# A helical minibinder for the infectious bronchitis virus macro domain

This site on the macro domain of avian infectious bronchitis virus replicase polyprotein 1ab mixes nonpolar side chains with charged ones, spread over helices and loops. A binder has to cover the greasy surface while leaving the charges access to water or a partner. The structures and effects described here all come from computer prediction, and no binding has been measured.

Target sequence: VKPATCEKPKFLEYKTCVGDLTVVIAKALDEFKEFCIVNAANEHMTHGSGVAKAIADFCGLDFVEYCEDYVKKHGPQQRLVTPSFVKGIQCVNNVVGPRHGDNNLHEKLVAAYKNVLVDGVVNYVVPVLSLGIFGVDFKMSIDAMREAFEGCTIRVLLFSLSQEHIDYFDVTCKQKT

Starting binder, 65 residues: SKLTEEERMELRANRNEMRFALRATALLRRMGDPDPEEQARVIASLGESFDEAEADYERLERKAQ

Structure prediction before any mutation:
């Protein structure tokens, strides 16, 4: 991945967006100029529903074929950094979160969010991991994200289709300021 | 081919950026935004991204001929 040209922040910075992926990406391009988009993926990179489907639709056939070819050759992945095939997006980081019923959900969520980080990337567009068919509670996921990124010198645009998810983040984050 | 593999990837990435910029602009105008100044800023930024990608796309396309 080509290193970012922008300066790192002094401390972790969060912004939020409720909206469709197209709107989120447009705002991220304006805000950051360059960034990594994080995909809530499965191990097979099949991108059939939720955020993964939206990213696959956005990035197009080049992205879908790249992921398919990679998994065919190398087997299932827990984390896969890929090209985005879009100029302003440095890469897609395809990260697999835990599913409801997995042991040690909190620890696994924190590990999944640590897998978001990519060398040479400062700005990230991040979904709430393990939602949808993975079935994990959004509060657990958001709490794990905050733990995982604590102390990082990155910028995060957290997004969701659900205002409730963003409201929860805003309430718990603002209590620290 | 007169383009390297990296240059062929760049050509596609610029094409995709142009397509995205047009699609996103149309969506933002259709949806409206509760913050019209932010919407105008984002649309202007998309226009800048389109222009940059177009210039790079045309340079690479000419090299490929």
């Amino acid at each position: 991945v080509k290193p970012a040209t922008c300066e790192k922040p002094k401390f972790l910075e969060y912004k939020t967006c409720v909206g469709d992926l197209t709107v989120v990406i447009a705002k991220a391009l304006d805000e950051f100029k360059e960034f990594c988009i994080v995909n809530a993926a499965n191990e097979h990179m099949t991108h059939g529903s939720g955020v993964a489907k939206a990213i696959a639709d956005f990035c197009g056939l080049d992205f879908v074929e790249y992921c398919e070819d990679y998994v065919k050759k190398h087997g299932p992945q827990q984390r896969l950094v890929t090209p985005s095939f879009v100029k302003g997006i440095q890469c897609v980081n395809n990260v697999v979160g835990p599913r409801h019923g997995d042991n040690n959900l909190h620890e696994k969520l924190v590990a999944a969010y640590k897998n978001v980080l990519v060398d040479g990337v400062v700005n990230y567009v991040v979904p709430v991991l393990s939602l949808g068919i993975f079935g994990v509670d959004f509060k657990m996921s958001i709490d794990a994200m905050r733990e995982a990124f604590e102390g990082c010198t990155i910028r995060v645009l957290l997004f969701s289709l659900s205002q409730e998810h963003i409201d929860y983040f805003d309430v718990t984050c603002k209590q620290k300021t | 081919s007169k383009l390297t593999e990296e240059e062929r990837m760049e050509l596609r990435a610029n094409r995709n950026e142009m397509r995205f910029a047009l699609r996103a602009t149309a969506l933002l105008r259709r949806m409206g935004d509760p913050d019209p100044e932010e919407q105008a800023r984002v649309i202007a930024s998309l226009g800048e991204s389109f222009d940059e990608a177009e210039a790079d796309y045309e340079r690479l396309e000419r090299k490929a001929q």

The binder meets the target with two helices. Helix 1 sets F20 against the target's T22, I25, A26, L29 and F58, runs past the target's F85–K87 loop, and pairs R12 with the target's D62. Helix 2 forms salt bridges from E38, R41 and D56 to the target's K27, D30 and K87, respectively.

Every substitution is in the binder. Each mutant is made from, and compared with, the current lead, which at first is the starting design.

## The start of helix 1

E5->P replaces a glutamate that has no steady contact with the target. The mutant is predicted to weaken binding and is not carried forward. It has no reliable modelled pose, so its contacts cannot be read. Proline lacks a backbone NH and restricts the chain, so it may disturb the beginning of the helix.

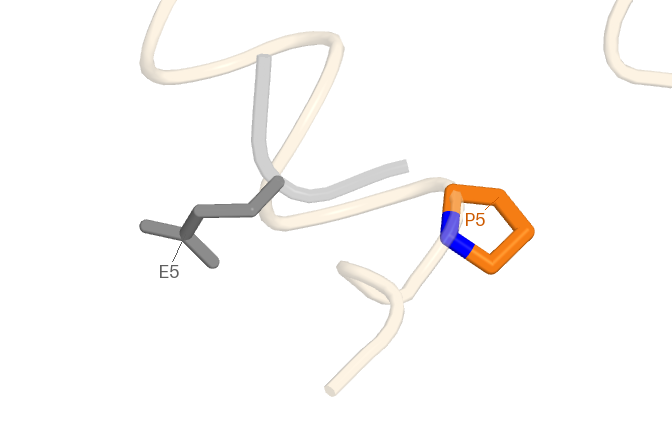
E5->P is laid onto the earlier design's pose, with no target residue near enough to draw; close-ups show the old side chain in gray, the new one in orange and target residues in blue. Throughout, dashed lines are the polar contacts of just the one model drawn; a bond that most other predictions lack is treated as absent in the text.

## Between target L29 and the F85–K87 loop

E17->F changes a residue that lies against the target's K87. This is predicted to strengthen binding greatly, and the mutant becomes the current lead. F17 keeps that contact and also reaches the target's L29 and V86, while binder A53 now touches K87. The spot is probably more nonpolar than the lysine suggests: leucine, valine and the carbon chain of lysine are better company for a ring than for a carboxylate.

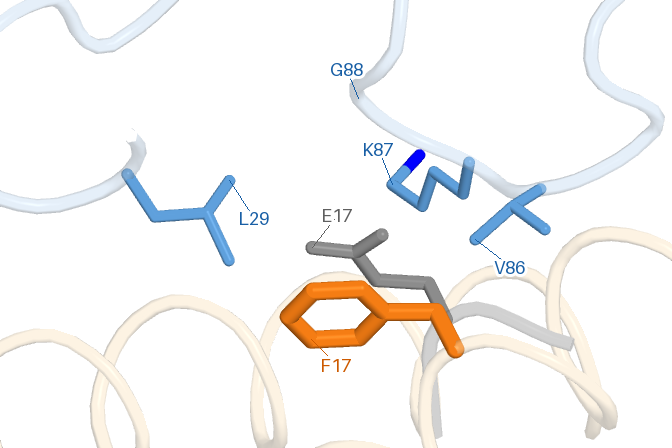
E17->F is shown with target L29, V86, K87 and G88.

F17->L exchanges that ring, which touches target L29, V86 and K87, for a smaller, branched side chain. Binding is predicted to strengthen again, so L17 is carried forward. Leucine retains V86 and K87 but no longer reaches L29, and binder A53 loses K87. The contacts alone do not explain the gain, though an aliphatic side chain may fit here more easily than a rigid ring.

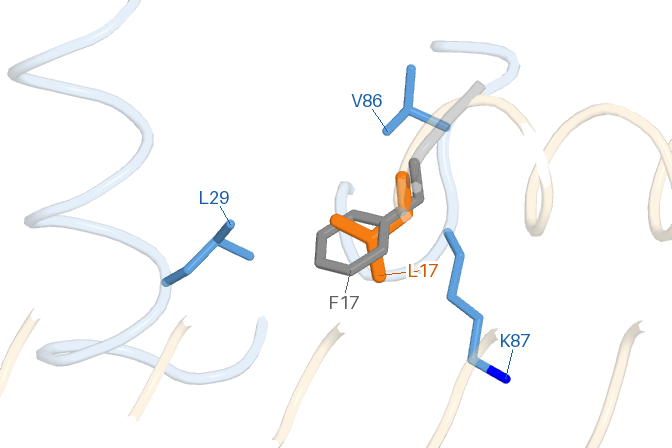
F17->L is shown with target L29, V86 and K87.

L17->M + P34->M alters both the leucine resting on target V86 and K87 and a binder loop proline with no steady target contact. Together they are predicted to strengthen binding, and both enter the current lead. M17 touches the target's L29 as well as V86 and K87, whereas M34 only grazes its K27. Binder N16 gains contact with target V86, binder S45 hydrogen-bonds to the backbone of target D30, and binder F20 loses target A26. Flexible methionine may follow this surface well, but removing a proline could also relax the loop, and the credit cannot be divided.

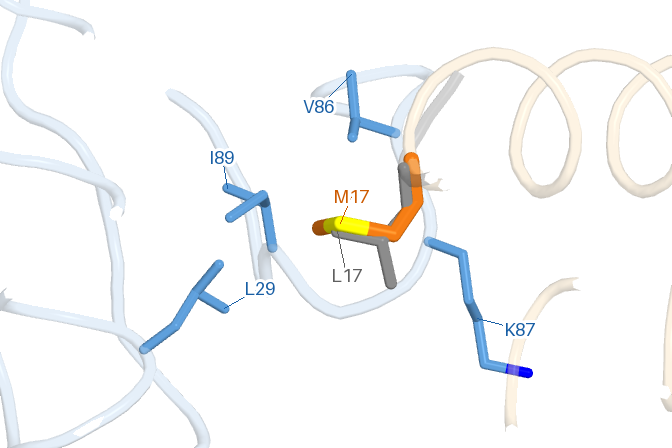
L17->M is shown with target L29, V86, K87 and I89.

A13->V enlarges an alanine that sits on target F85 and V86 and shares a backbone-to-backbone hydrogen bond with target K87. Predicted binding is about the same, and A13 stays. Valine preserves these interactions and adds packing against K87, while binder M9 picks up target D62. There seems to be room for a little more bulk, but no reward for it.

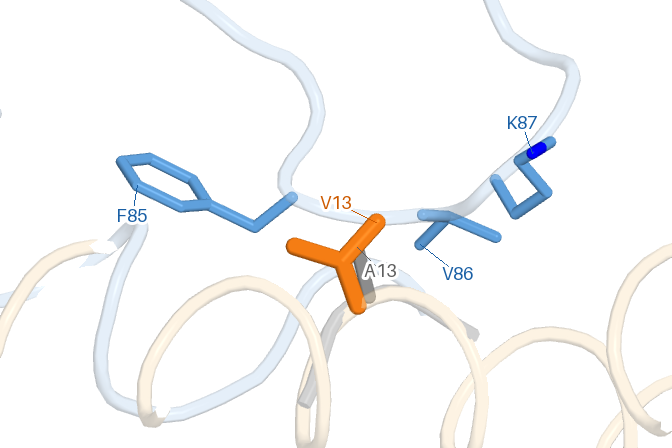
A13->V is shown with target F85, V86 and K87.

## Around the edge of the interface

R41->K changes the helix 2 arginine that lies against target D30 and forms a salt bridge with it. The substitution is predicted to leave binding essentially unchanged, so the current lead keeps arginine. Lysine makes the same contacts, and the hydrogen bond from binder S45 moves from the backbone of D30 to its side chain. Either positive residue appears able to serve this aspartate.

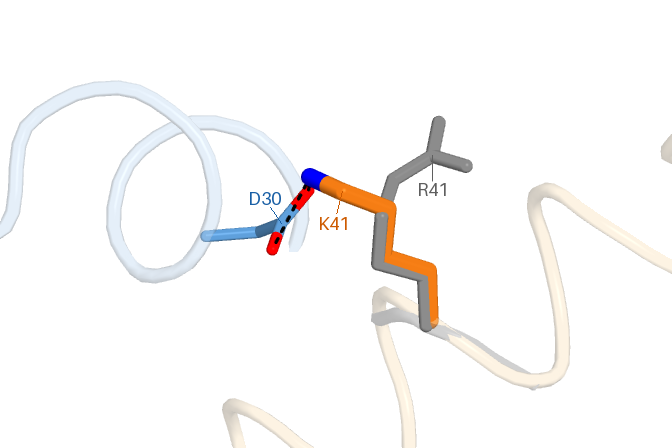
R41->K is shown with target D30.

M9->A shortens a methionine that, in the current lead, rests on target F85. No appreciable change in binding is predicted, and M9 is retained. Alanine has no steady target contact, which suggests that this peripheral packing contributes little.

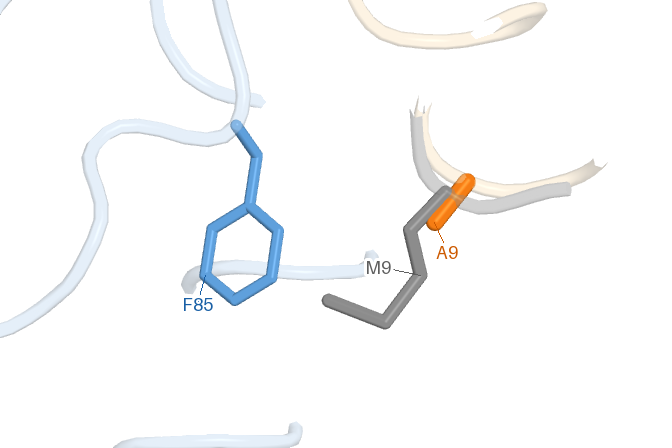
M9->A is shown with target F85.

L28->V trims a leucine that now only brushes target A26. Predicted binding holds about level, and the mutant is set aside. Valine brushes A26 too, so there is probably little packing here to lose.

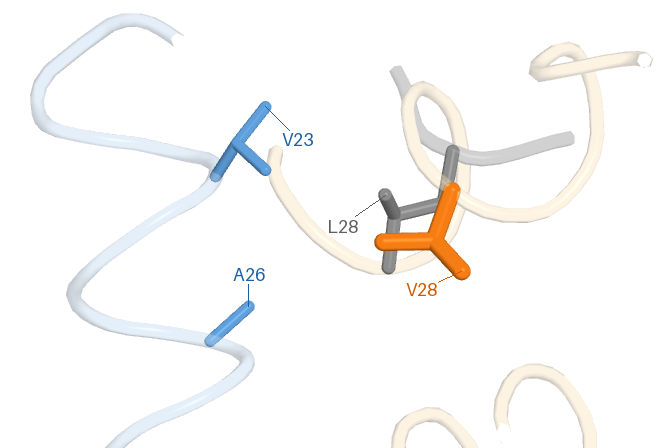
L28->V is shown with target V23 and A26.

## The patch around target I25 and F58

F20->M replaces the ring that lies among the target's T22, I25, L29 and F58. It is predicted to weaken binding, and F20 remains. Methionine holds on to I25 and F58 but loses T22 and L29, and the hydrogen bond from binder S45 to the backbone of target D30 disappears. A slender chain probably cannot cover the patch as a broad ring does.

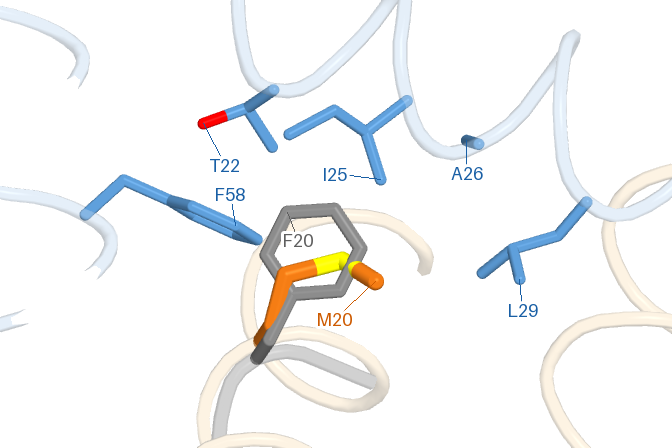
F20->M is shown with target T22, I25, A26, L29 and F58.

F20->I + L28->F changes the same ring along with the leucine that skims target A26. The pair is predicted to weaken binding and is dropped. I20 touches target F58 and V86, giving up T22, I25 and L29. F28 lies on target V23 and A26, while binder M31 loses its contact with V23. Poorer coverage at position 20 is a plausible cause, in line with the methionine result, but F28 may contribute.

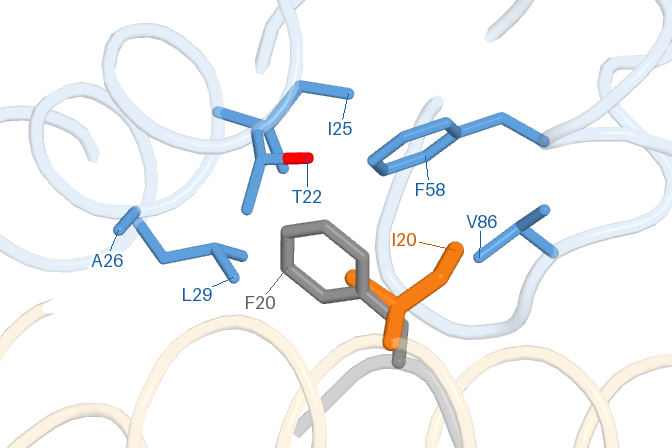
F20->I is shown with target T22, I25, A26, L29, F58 and V86.

A13->W + F20->I combines that isoleucine in place of the ring with a change to the alanine beside the target's F85–K87 loop. Here binding is predicted to weaken greatly, and the current lead stands. I20 again touches only target F58 and V86. W13 keeps the backbone hydrogen bond and spreads over target P83, F85, V86 and K87, while binder N14 and S45 gain hydrogen bonds to target K87 and K33, respectively.

These additions do not rescue the mutant. Tryptophan may be too bulky for a spot where the backbones meet, compounding the loss of F20, although neither substitution is tested alone.

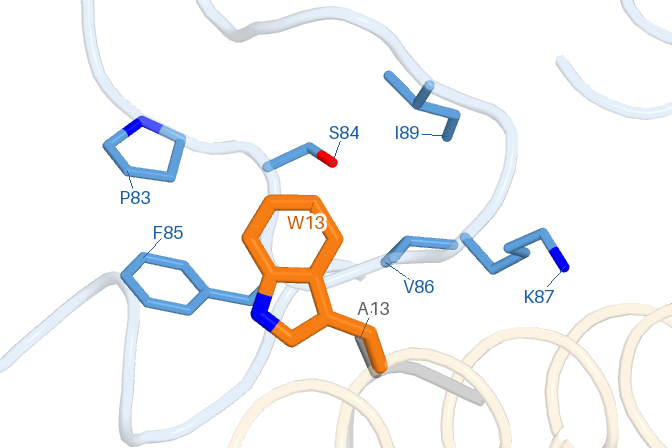
A13->W is shown with target P83, S84, F85, V86, K87 and I89.

## Helix 2 and the target-facing side of helix 1

E48->W puts a large aromatic in place of a helix 2 glutamate with no steady target contact. The predicted effect on binding is negligible, and E48 stays. Tryptophan finds no lasting partner either, so its nonpolar surface apparently goes unused.

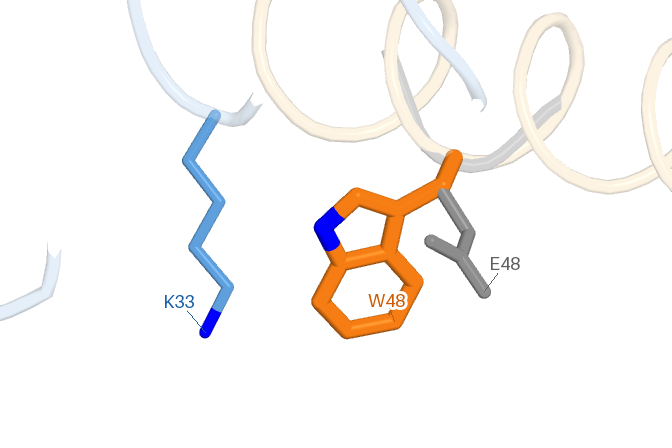
E48->W is shown with target K33.

M17->F revisits the methionine against target L29, V86 and K87, this time with M34 in place. The ring is predicted to weaken binding, so M17 is kept. F17 touches the same residues, but binder N16 loses target V86 and binder S45 loses its hydrogen bond to the backbone of target D30. The stiffer side chain may shift how the binder sits. This fits leucine's earlier advantage over phenylalanine, though it does not settle whether methionine itself beats leucine.

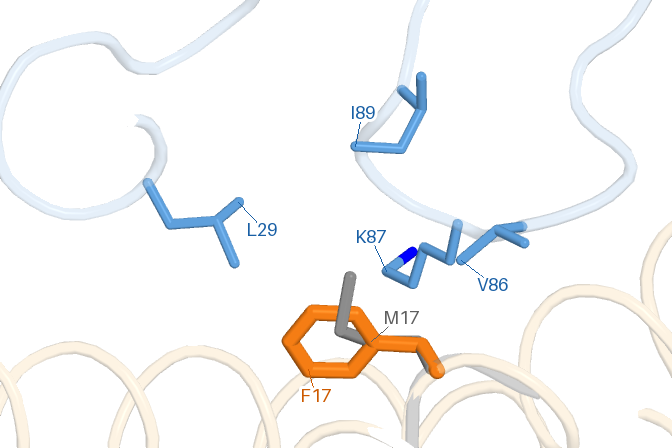
M17->F is shown with target L29, V86, K87 and I89.

E54->L replaces another helix 2 glutamate that makes no steady contact with the target. Binding is predicted to be much as before, and the substitution is not adopted. Leucine makes no steady contact either, and the position is probably too far from the target to matter.

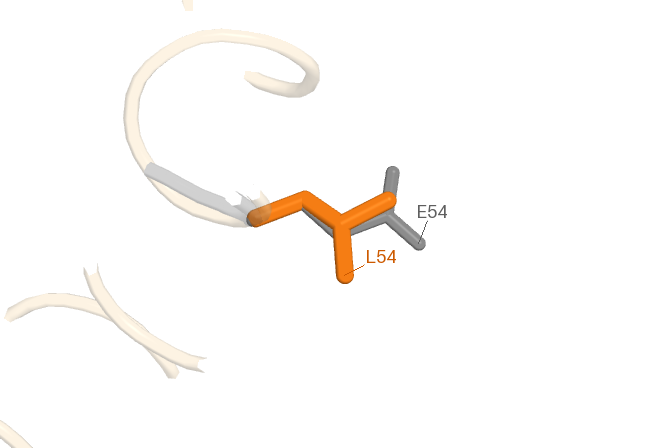
E54->L is shown with no target residue near enough to draw.

L27->A shortens a helix 1 leucine that rests on target T22. This too is predicted to be about neutral for binding, and leucine stays. Alanine only just reaches T22, while binder V42 gains contact with target K27. The leucine's packing may be minor, or the new contact may offset its loss.

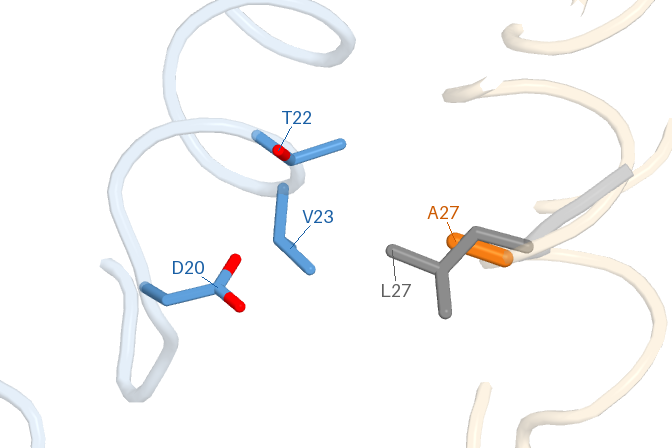
L27->A is shown with target D20, T22 and V23.

## What this target wants

The best design overall is the starting binder with E17->M + P34->M. It has a confidently modelled interface and is predicted to bind much more strongly than the start.

Final binder: SKLTEEERMELRANRNMMRFALRATALLRRMGDMDPEEQARVIASLGESFDEAEADYERLERKAQ

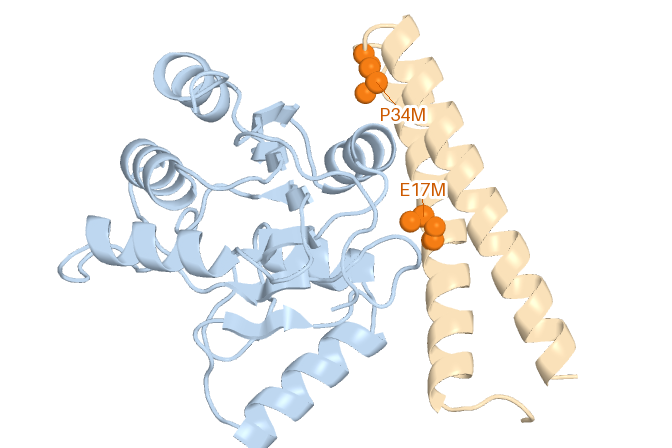
The whole final complex is shown with the target in pale blue, the binder in pale orange and the side chains that differ from the start as orange spheres.

The predictions favor two nonpolar anchors on binder helix 1. Position 17 wants an aliphatic side chain against target V86 and K87, either leucine or methionine, which also reaches L29; phenylalanine there is less favored but well ahead of glutamate. Position 20 wants phenylalanine across target T22, I25, L29 and F58. M34 accompanies M17, but its own contribution is unknown.

Around these anchors, binder position 13 accepts alanine or valine, and position 41 accepts arginine or lysine opposite target D30. The final model also keeps salt bridges from binder R12, E38 and D56 to target D62, K27 and K87, although no mutant tests them. Smaller side chains at binder positions 9, 27 and 28 make little predicted difference, as do nonpolar ones at 48 and 54.

The predictions argue against proline at position 5, glutamate at 17 and giving up the ring at 20. Tryptophan at 13 is suspect, though it is seen only alongside I20.